The target was a cupin type-2 domain-containing protein from the Terrabacteria group.

Target sequence: MADPRRYQTLDGSTINELLHPKHDRVRGMSIAEATVAAGARTHPHRHRAGEEVYYTLSGEGVLQLGGRQERMQPGSIHLIEPGVDHSVTALADAPLRFLCVTAPPYSHEDTELTSPVEA

Starting binder sequence: MLFKSVDEAVEVFEETAKMVKEKMKDPEEARIIMEAVLIFFRNVVGRRFSEEDRRELFRRIGEIFDEAMN

Predicted structure:
Amino acid sequence: MADPRRYQTLDGSTINELLHPKHDRVRGMSIAEATVAAGARTHPHRHRAGEEVYYTLSGEGVLQLGGRQERMQPGSIHLIEPGVDHSVTALADAPLRFLCVTAPPYSHEDTELTSPVEA
Amino acid sequence: MLFKSVDEAVEVFEETAKMVKEKMKDPEEARIIMEAVLIFFRNVVGRRFSEEDRRELFRRIGEIFDEAMN
Repeated sequence: MADPRRYQTLDGSTINELLHPKHDRVRGMSIAEATVAAGARTHPHRHRAGEEVYYTLSGEGVLQLGGRQERMQPGSIHLIEPGVDHSVTALADAPLRFLCVTAPPYSHEDTELTSPVEA
Repeated sequence: MLFKSVDEAVEVFEETAKMVKEKMKDPEEARIIMEAVLIFFRNVVGRRFSEEDRRELFRRIGEIFDEAMN
């Protein structure tokens, strides 16, 4: 594993892990910056246990959350509860960047991709 | 339970604020990150506590945020 803080996820976003208990003196949670390329859409996924807050930093997009859509724009806040399918689509004019605060700390093992092309 | 008591949650928030300040060279970036963490504590962590404990939690982490992010 080459870069423990910076990676692309299976959902297609680029992650910079700002704080994670694996590397930092933080407990019970993790904080990451996610970037979705302009015009791109992440694969739908859900977390078994993880509760997340998305805090949008720049760009605009749409969060598909369960059966509804939520607009993402700088300053937007979205709560994602465990088990809820979600995905993000960035508008075409700029990358969408947002913070993910997650508890328990983010893990690939807690994350399940769902049917990305059907939802 | 994410955290077992208000005291533990406050300790974690304070430790997190210190680490964010240490890691982020730009104070404004640190403030933005800690705003997101504060929102997480209010909407996710706080849900696990009674109304009485939630009020105490929010008061204490708000004070820490104000002191740390000046």

All structures and effects on binding described here were predicted by computation, and none was measured.

## Variant 1: T16V/I33L/E35V/V44R

The T16V/I33L/E35V/V44R variant was predicted to be a far worse binder than the starting sequence, which remained the working design. It could not be placed reliably on the target. Originally, binder Ile33 had rested against target Leu18, Ile31 and Leu99, and binder Glu35 had hydrogen-bonded to target Tyr55. Valine cannot make that side-chain bond, and leucine may have fitted the hydrophobic patch differently, but no single replacement could be blamed.

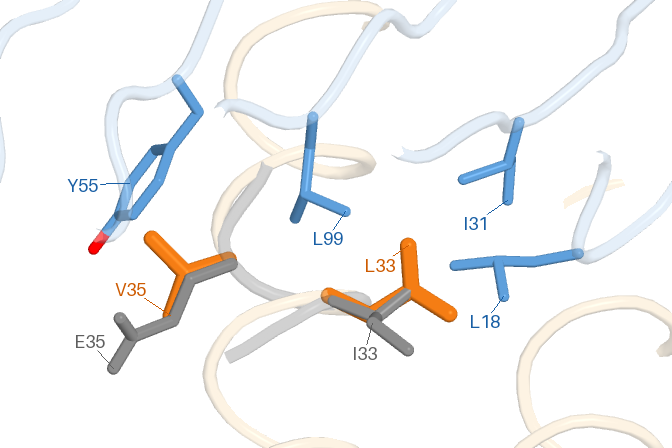
I33L and E35V overlaid on the earlier pose, with old side chains gray, new ones orange, and target Leu18, Ile31, Tyr55 and Leu99 blue. Here and below, any dashes link polar atoms that lie close in one sampled model; the text counts only contacts that most of the models share.

## Variant 2: E15Q/M19N/V20F/R47N

E15Q/M19N/V20F/R47N likely made the binder much looser than the working design, and was discarded. Binder Glu15 and Arg47 had formed salt bridges with target Arg27 and Glu81, respectively, while binder Met19 had lain against target Leu19 and Arg25. Neutral amides would forfeit both charge pairs, a plausible cost, although no trustworthy complex emerged to show it.

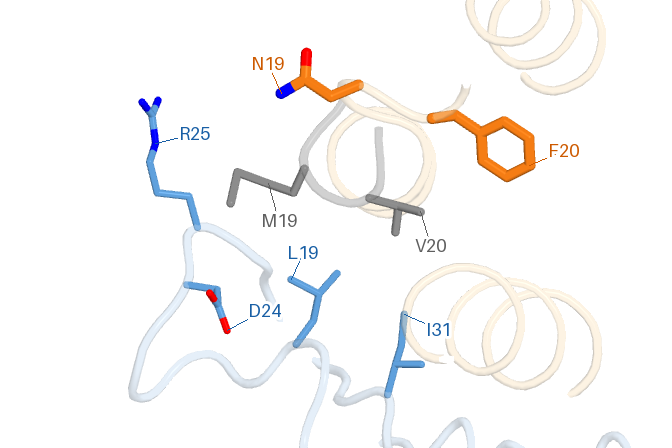
M19N and V20F overlaid on the earlier pose, near target Leu19, Asp24, Arg25 and Ile31.

## Variant 3: R42E

R42E seemed to leave predicted affinity lower, and the working design kept its arginine. Neither residue at this position in the binder's second helix made a lasting contact with the target, so the contacts did not explain the decline.

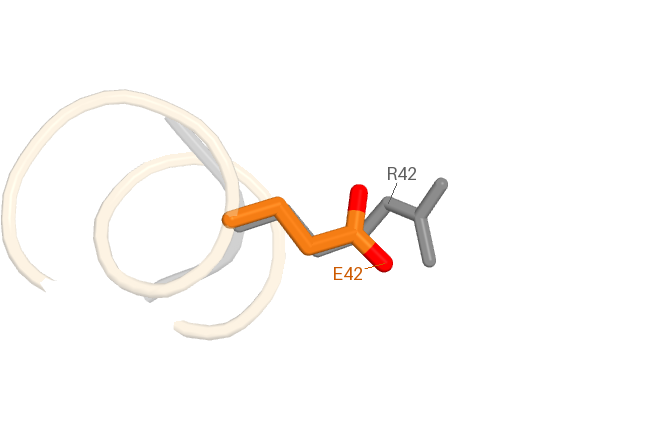
R42E, with no target residue close enough to be drawn.

## Variant 4: F3M/I33K/E35Q/F40I

For F3M/I33K/E35Q/F40I, computed affinity was far below that of the working design, and the set was dropped. No dependable binding mode was found. Binder Phe40 had spanned target Glu52, Val53, Val101, Thr102 and Ala103, a surface that isoleucine would probably cover less fully. Lysine at binder position 33 would also bring a charge into a hydrophobic patch. Either could have contributed.

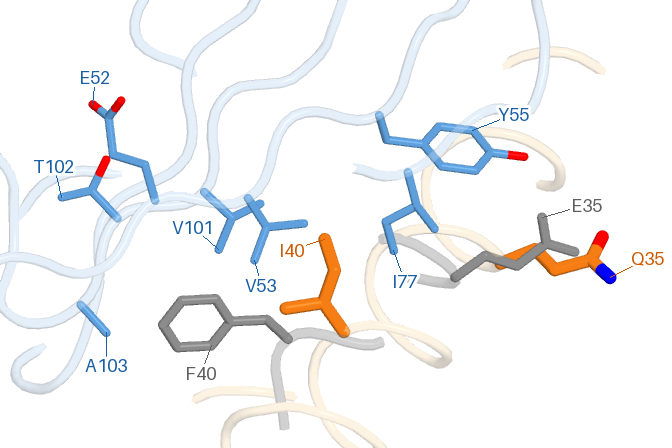
F40I and E35Q, with target residues including Val53, Tyr55, Ile77 and Val101.

## Variant 5: M19R/I33V/F40A/R47K

Carrying M19R/I33V/F40A/R47K, the binder was expected to attach far less firmly, so the working design stood. The new contacts were uncertain, but the replacements at binder positions 33 and 40 both shrank side chains that had covered the target's strands. Lost hydrophobic packing was a reasonable explanation, though inseparable from the other changes.

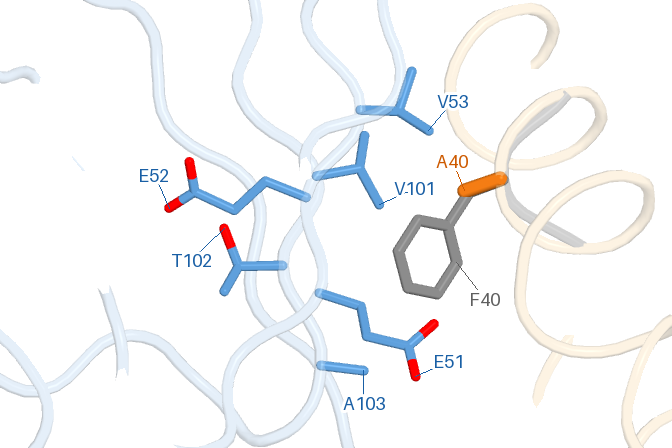
F40A overlaid on the earlier pose, with target residues including Glu52, Val53, Val101 and Ala103.

## Variant 6: M19R/F40Y/F41M/V44A

With M19R/F40Y/F41M/V44A, predicted engagement faded sharply relative to the working design, which was retained. Binder Phe41 had touched target Met29, and binder Val44 had touched target Glu51. The variant trimmed both side chains and added a hydroxyl to the ring at position 40. This may have disturbed their joint packing, but its position on the target was too uncertain to tell.

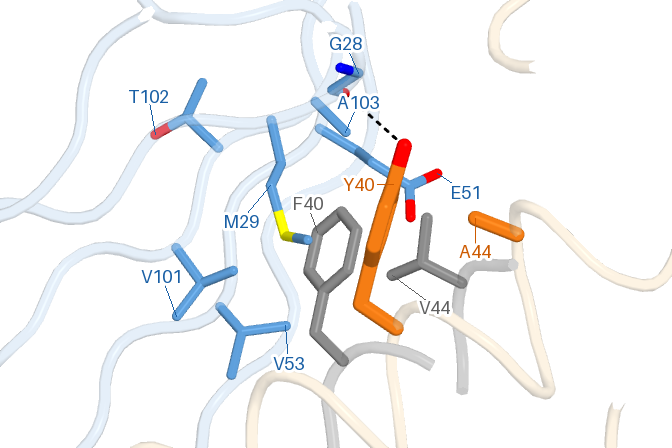
F40Y and V44A, with target residues including Met29, Glu51, Val53 and Val101.

## Variant 7: V12E

The V12E variant was modelled as about as good a binder as the working design, and was not adopted. Val12, in the binder's first helix, had leaned on target Arg27. Glutamate instead hydrogen-bonded to the backbone of target Arg27 and Gly28 and touched Met29. Meanwhile, binder Glu11 and Glu15 lost their salt bridges to Arg27, so gains and losses may have cancelled.

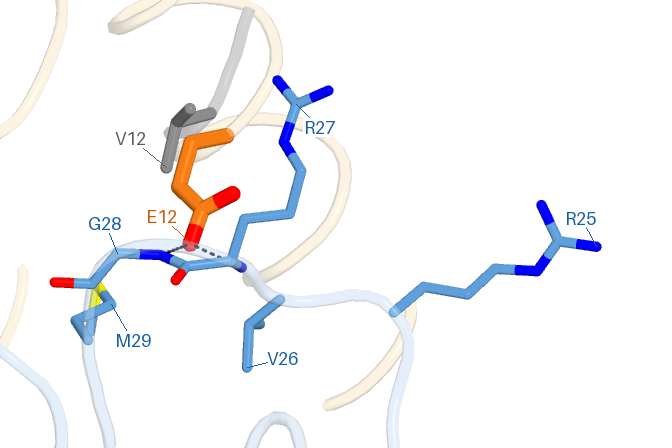
V12E beside the target stretch from Arg25 to Met29.

## Variant 8: R47D

R47D was predicted to make the binder much looser than the working design, and was rejected. Arg47, in the binder's second helix, had paired with target Glu81. Aspartate would turn that attraction into possible repulsion, an inference from the earlier structure because the variant had no reliable placement.

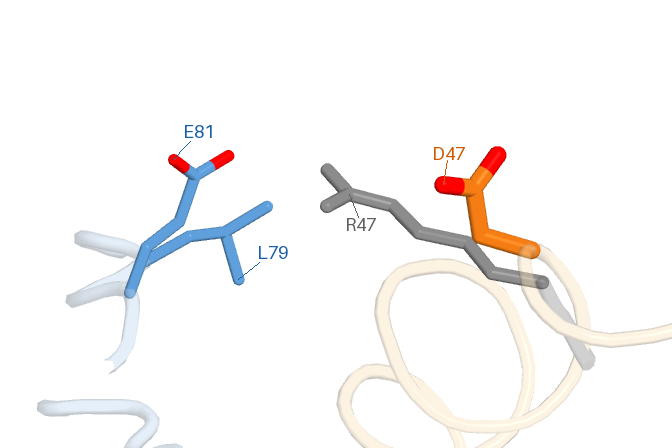
R47D with target Leu79 and Glu81.

## Variant 9: R47E

R47E appeared to leave computed affinity far lower, and the working design kept Arg47. Again, no convincing complex was obtained. Glutamate reaches farther than aspartate yet fared similarly, suggesting that the trouble lay in exchanging a positive charge for a negative one near target Glu81.

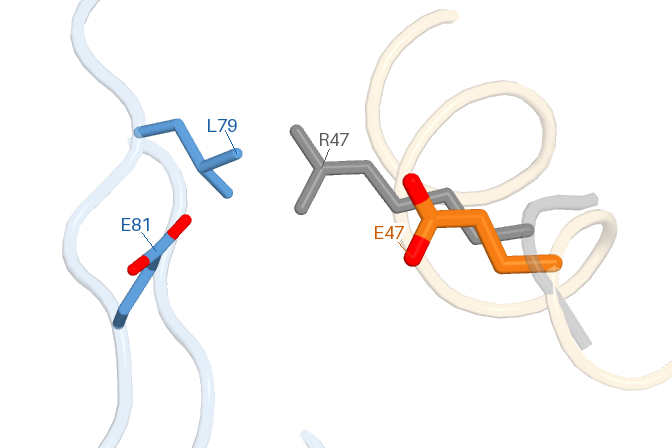
R47E with target Leu79 and Glu81.

## Variant 10: V37A

For V37A, predicted affinity was higher, and this variant became the working design. Val37, in the binder's second helix, had pressed against target Met29 and Ile31, whereas alanine only grazed Ile31 and Val101. Elsewhere, binder Val20 gained contact with target Leu19. Removing a branched side chain may have let the neighboring helix settle against the target, a benefit that the contacts of position 37 alone would not reveal.

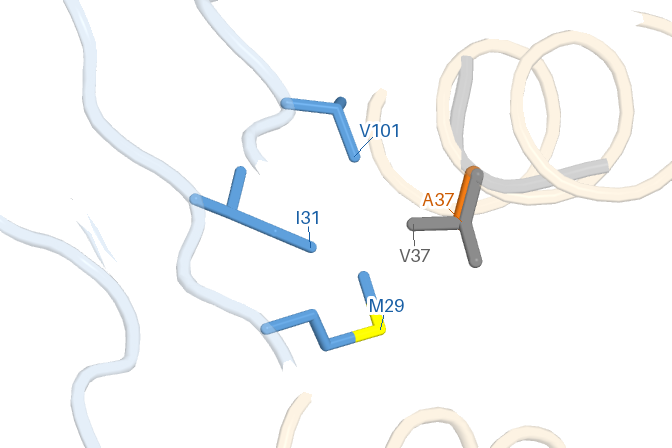
V37A with target Met29, Ile31 and Val101.

## Variant 11: L2P

Carrying L2P, the binder was expected to attach less firmly than the working design, and leucine was kept. In the binder's N-terminal loop, proline touched target Gly28 and Ala103 just as leucine had. However, a salt bridge that the working design made between binder Arg47 and target Glu51 disappeared. Proline's constrained backbone may have shifted the fit, though the local contacts gave no sign of it.

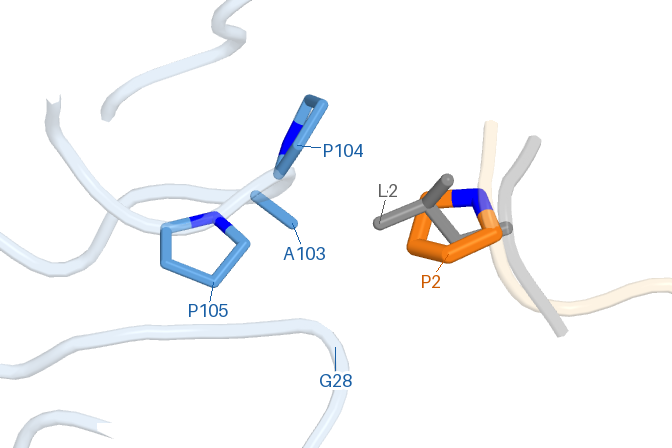
L2P with target Gly28, Ala103, Pro104 and Pro105.

## Variant 12: E11D/M19Q/I33V/A37V

With E11D/M19Q/I33V/A37V, modelled engagement weakened greatly, leaving the working design unchanged. Binder Asp11 and Glu15 lacked the earlier salt bridges to target Arg27, and Glu15 paired with target Arg25 instead. Binder positions 19 and 33 lost touch with target Val26 and Leu18, respectively. Restored Val37 regained target Met29, while binder Val20 lost its packing against target Leu19. This fitted the idea of valine acting as a wedge, although the decline belonged to the whole set.

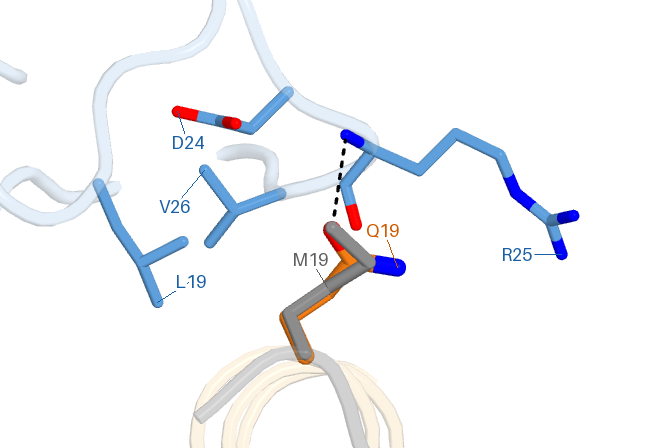
M19Q with target Leu19, Asp24, Arg25 and Val26.

## Variant 13: T16Y/M19Q/V20I/I32T

The T16Y/M19Q/V20I/I32T variant was predicted to be a better binder than the working design, and took its place. Thr16, in the binder's first helix, had merely brushed target Leu19, Val26, Met29 and Ile31. Tyrosine packed against all of them and hydrogen-bonded to the Met29 backbone, its ring suiting the hydrophobic side chains and its hydroxyl the polar main chain.

Binder Gln19 gave up methionine's contact with target Leu19 but hydrogen-bonded to the backbone of target Arg25. Binder Ile20 maintained contact with Leu19, and binder Thr32 settled against target Tyr55, which isoleucine had only skimmed. Binder Glu15 and Phe40 also gained packing against target Arg27 and Met29, respectively. The improvement could not be assigned to one replacement from this variant alone.

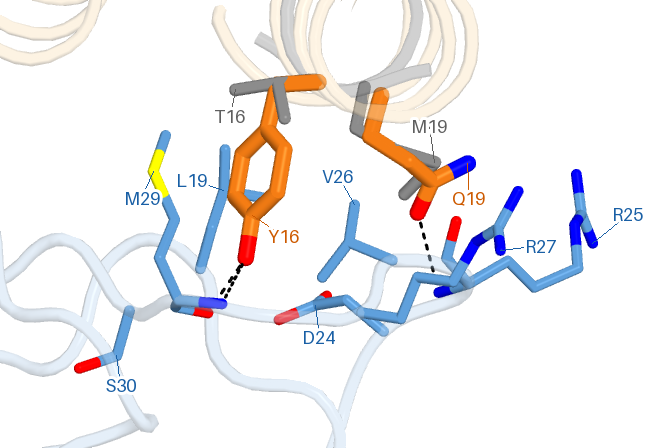
T16Y and M19Q, with target residues including Leu19, Arg25, Val26 and Met29.

## Variant 14: I64T

I64T likely made the binder neither tighter nor looser than the working design, and was not carried forward. Position 64 lay in the binder's third helix and had no persistent target contact with either side chain, consistent with the neutral result.

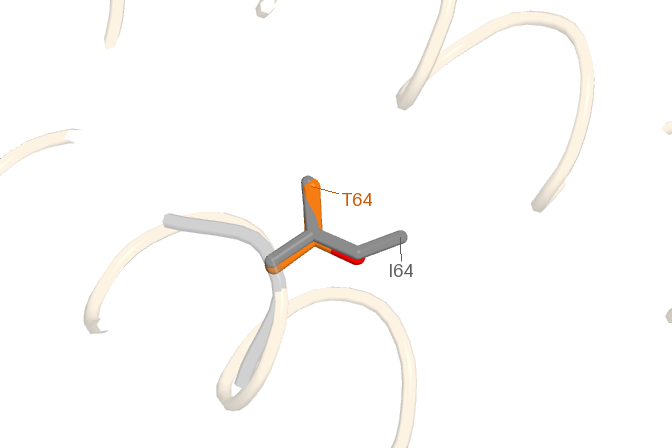
I64T, with no target residue near enough to be drawn.

## Variant 15: E15K/K23N/I39L/F41W

E15K/K23N/I39L/F41W seemed to leave predicted affinity far below that of the working design, and was set aside. Binder Glu15 and Lys23 had formed salt bridges with target Arg27 and Asp24, respectively. Reversing one charge and removing the other probably undid both pairs, while tryptophan may have crowded target Met29. Without a credible model of the complex, these remained possibilities.

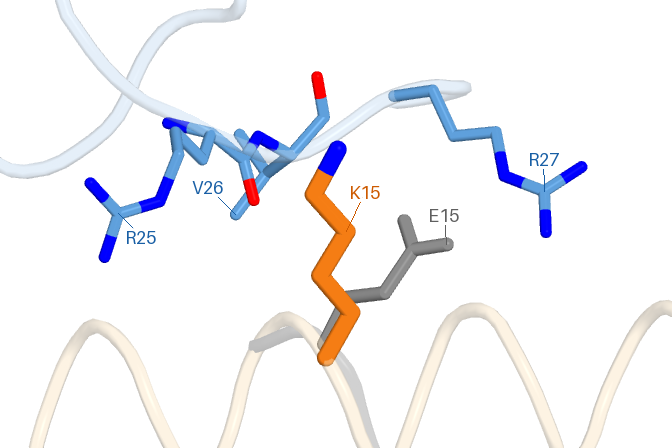
E15K overlaid on the earlier pose, with target Arg25, Val26 and Arg27.

## Variant 16: E35F

For E35F, computed affinity was similar to that of the working design, which kept glutamate. In the binder's second helix, a hydrogen bond to target Tyr55 gave way to packing against the same residue. Tyrosine offers both a hydroxyl and an aromatic ring, so one interaction apparently substituted for the other.

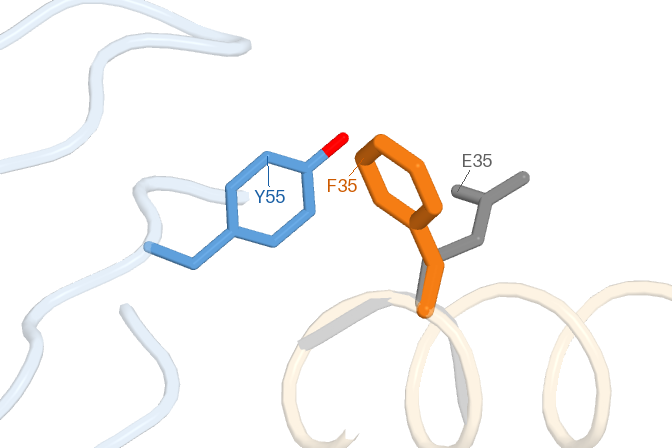
E35F with target Tyr55.

## Variant 17: Y16I

Carrying Y16I, the binder was expected to attach less firmly, and the working design retained tyrosine. Isoleucine still touched target Leu19, Val26 and Met29, but lost the Ile31 contact and the hydrogen bond to the Met29 backbone. Binder Glu15 also parted from target Arg27, and binder Gln19 from target Val26. This single replacement suggested that tyrosine's reach and hydroxyl supplied something that a smaller hydrophobic residue could not.

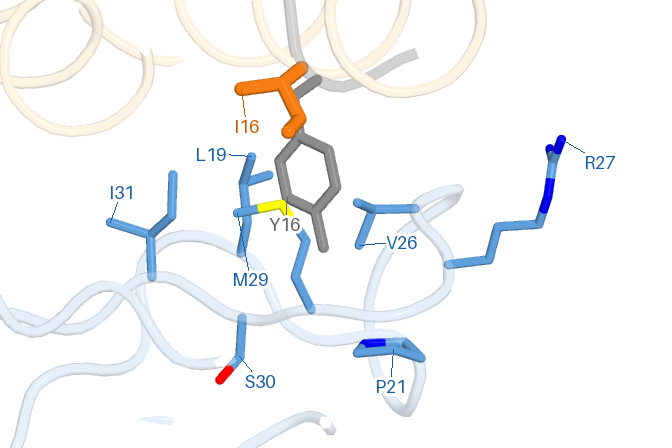
Y16I, with target residues including Leu19, Val26, Arg27, Met29 and Ile31.

## The final design and the target's preferences

The best design was variant 13, which carried T16Y/M19Q/V20I/I32T/V37A relative to the starting binder and was predicted to bind far better than it.

Final binder sequence: MLFKSVDEAVEVFEEYAKQIKEKMKDPEEARTIMEAALIFFRNVVGRRFSEEDRRELFRRIGEIFDEAMN

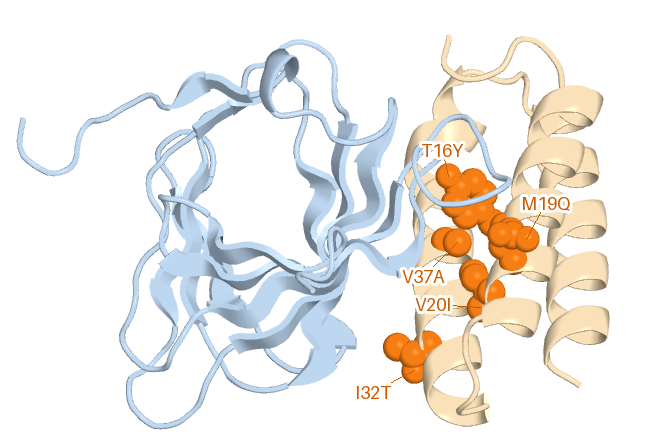
The whole final complex, with the target pale blue, the binder pale orange and side chains that differ from the start as orange spheres.

The predictions favored two binder helices covering hydrophobic residues on the target's strands, flanked by charge pairs. On the first helix, they preferred tyrosine at position 16, filling the patch formed by target Leu19, Val26, Met29 and Ile31 while bonding to the backbone. Binder Gln19 and Ile20, like Thr32 on the second helix, were supported only as part of a group.

On the second helix, small alanine was preferred to valine at position 37, between the larger hydrophobic side chains of Ile33 and Phe40. Every variant altering either of those two fared far worse, though always with other replacements present. Position 35 accepted either a hydrogen-bonding or an aromatic partner for target Tyr55.

Around this core, the favored design kept acidic residues at binder positions 11 and 15 facing target Arg27, Lys23 facing target Asp24, and Arg47 facing target Glu51 and Glu81. The predictions argued most clearly against an acid at binder position 47, and also against glutamate at 42, proline at 2 and isoleucine in place of Tyr16.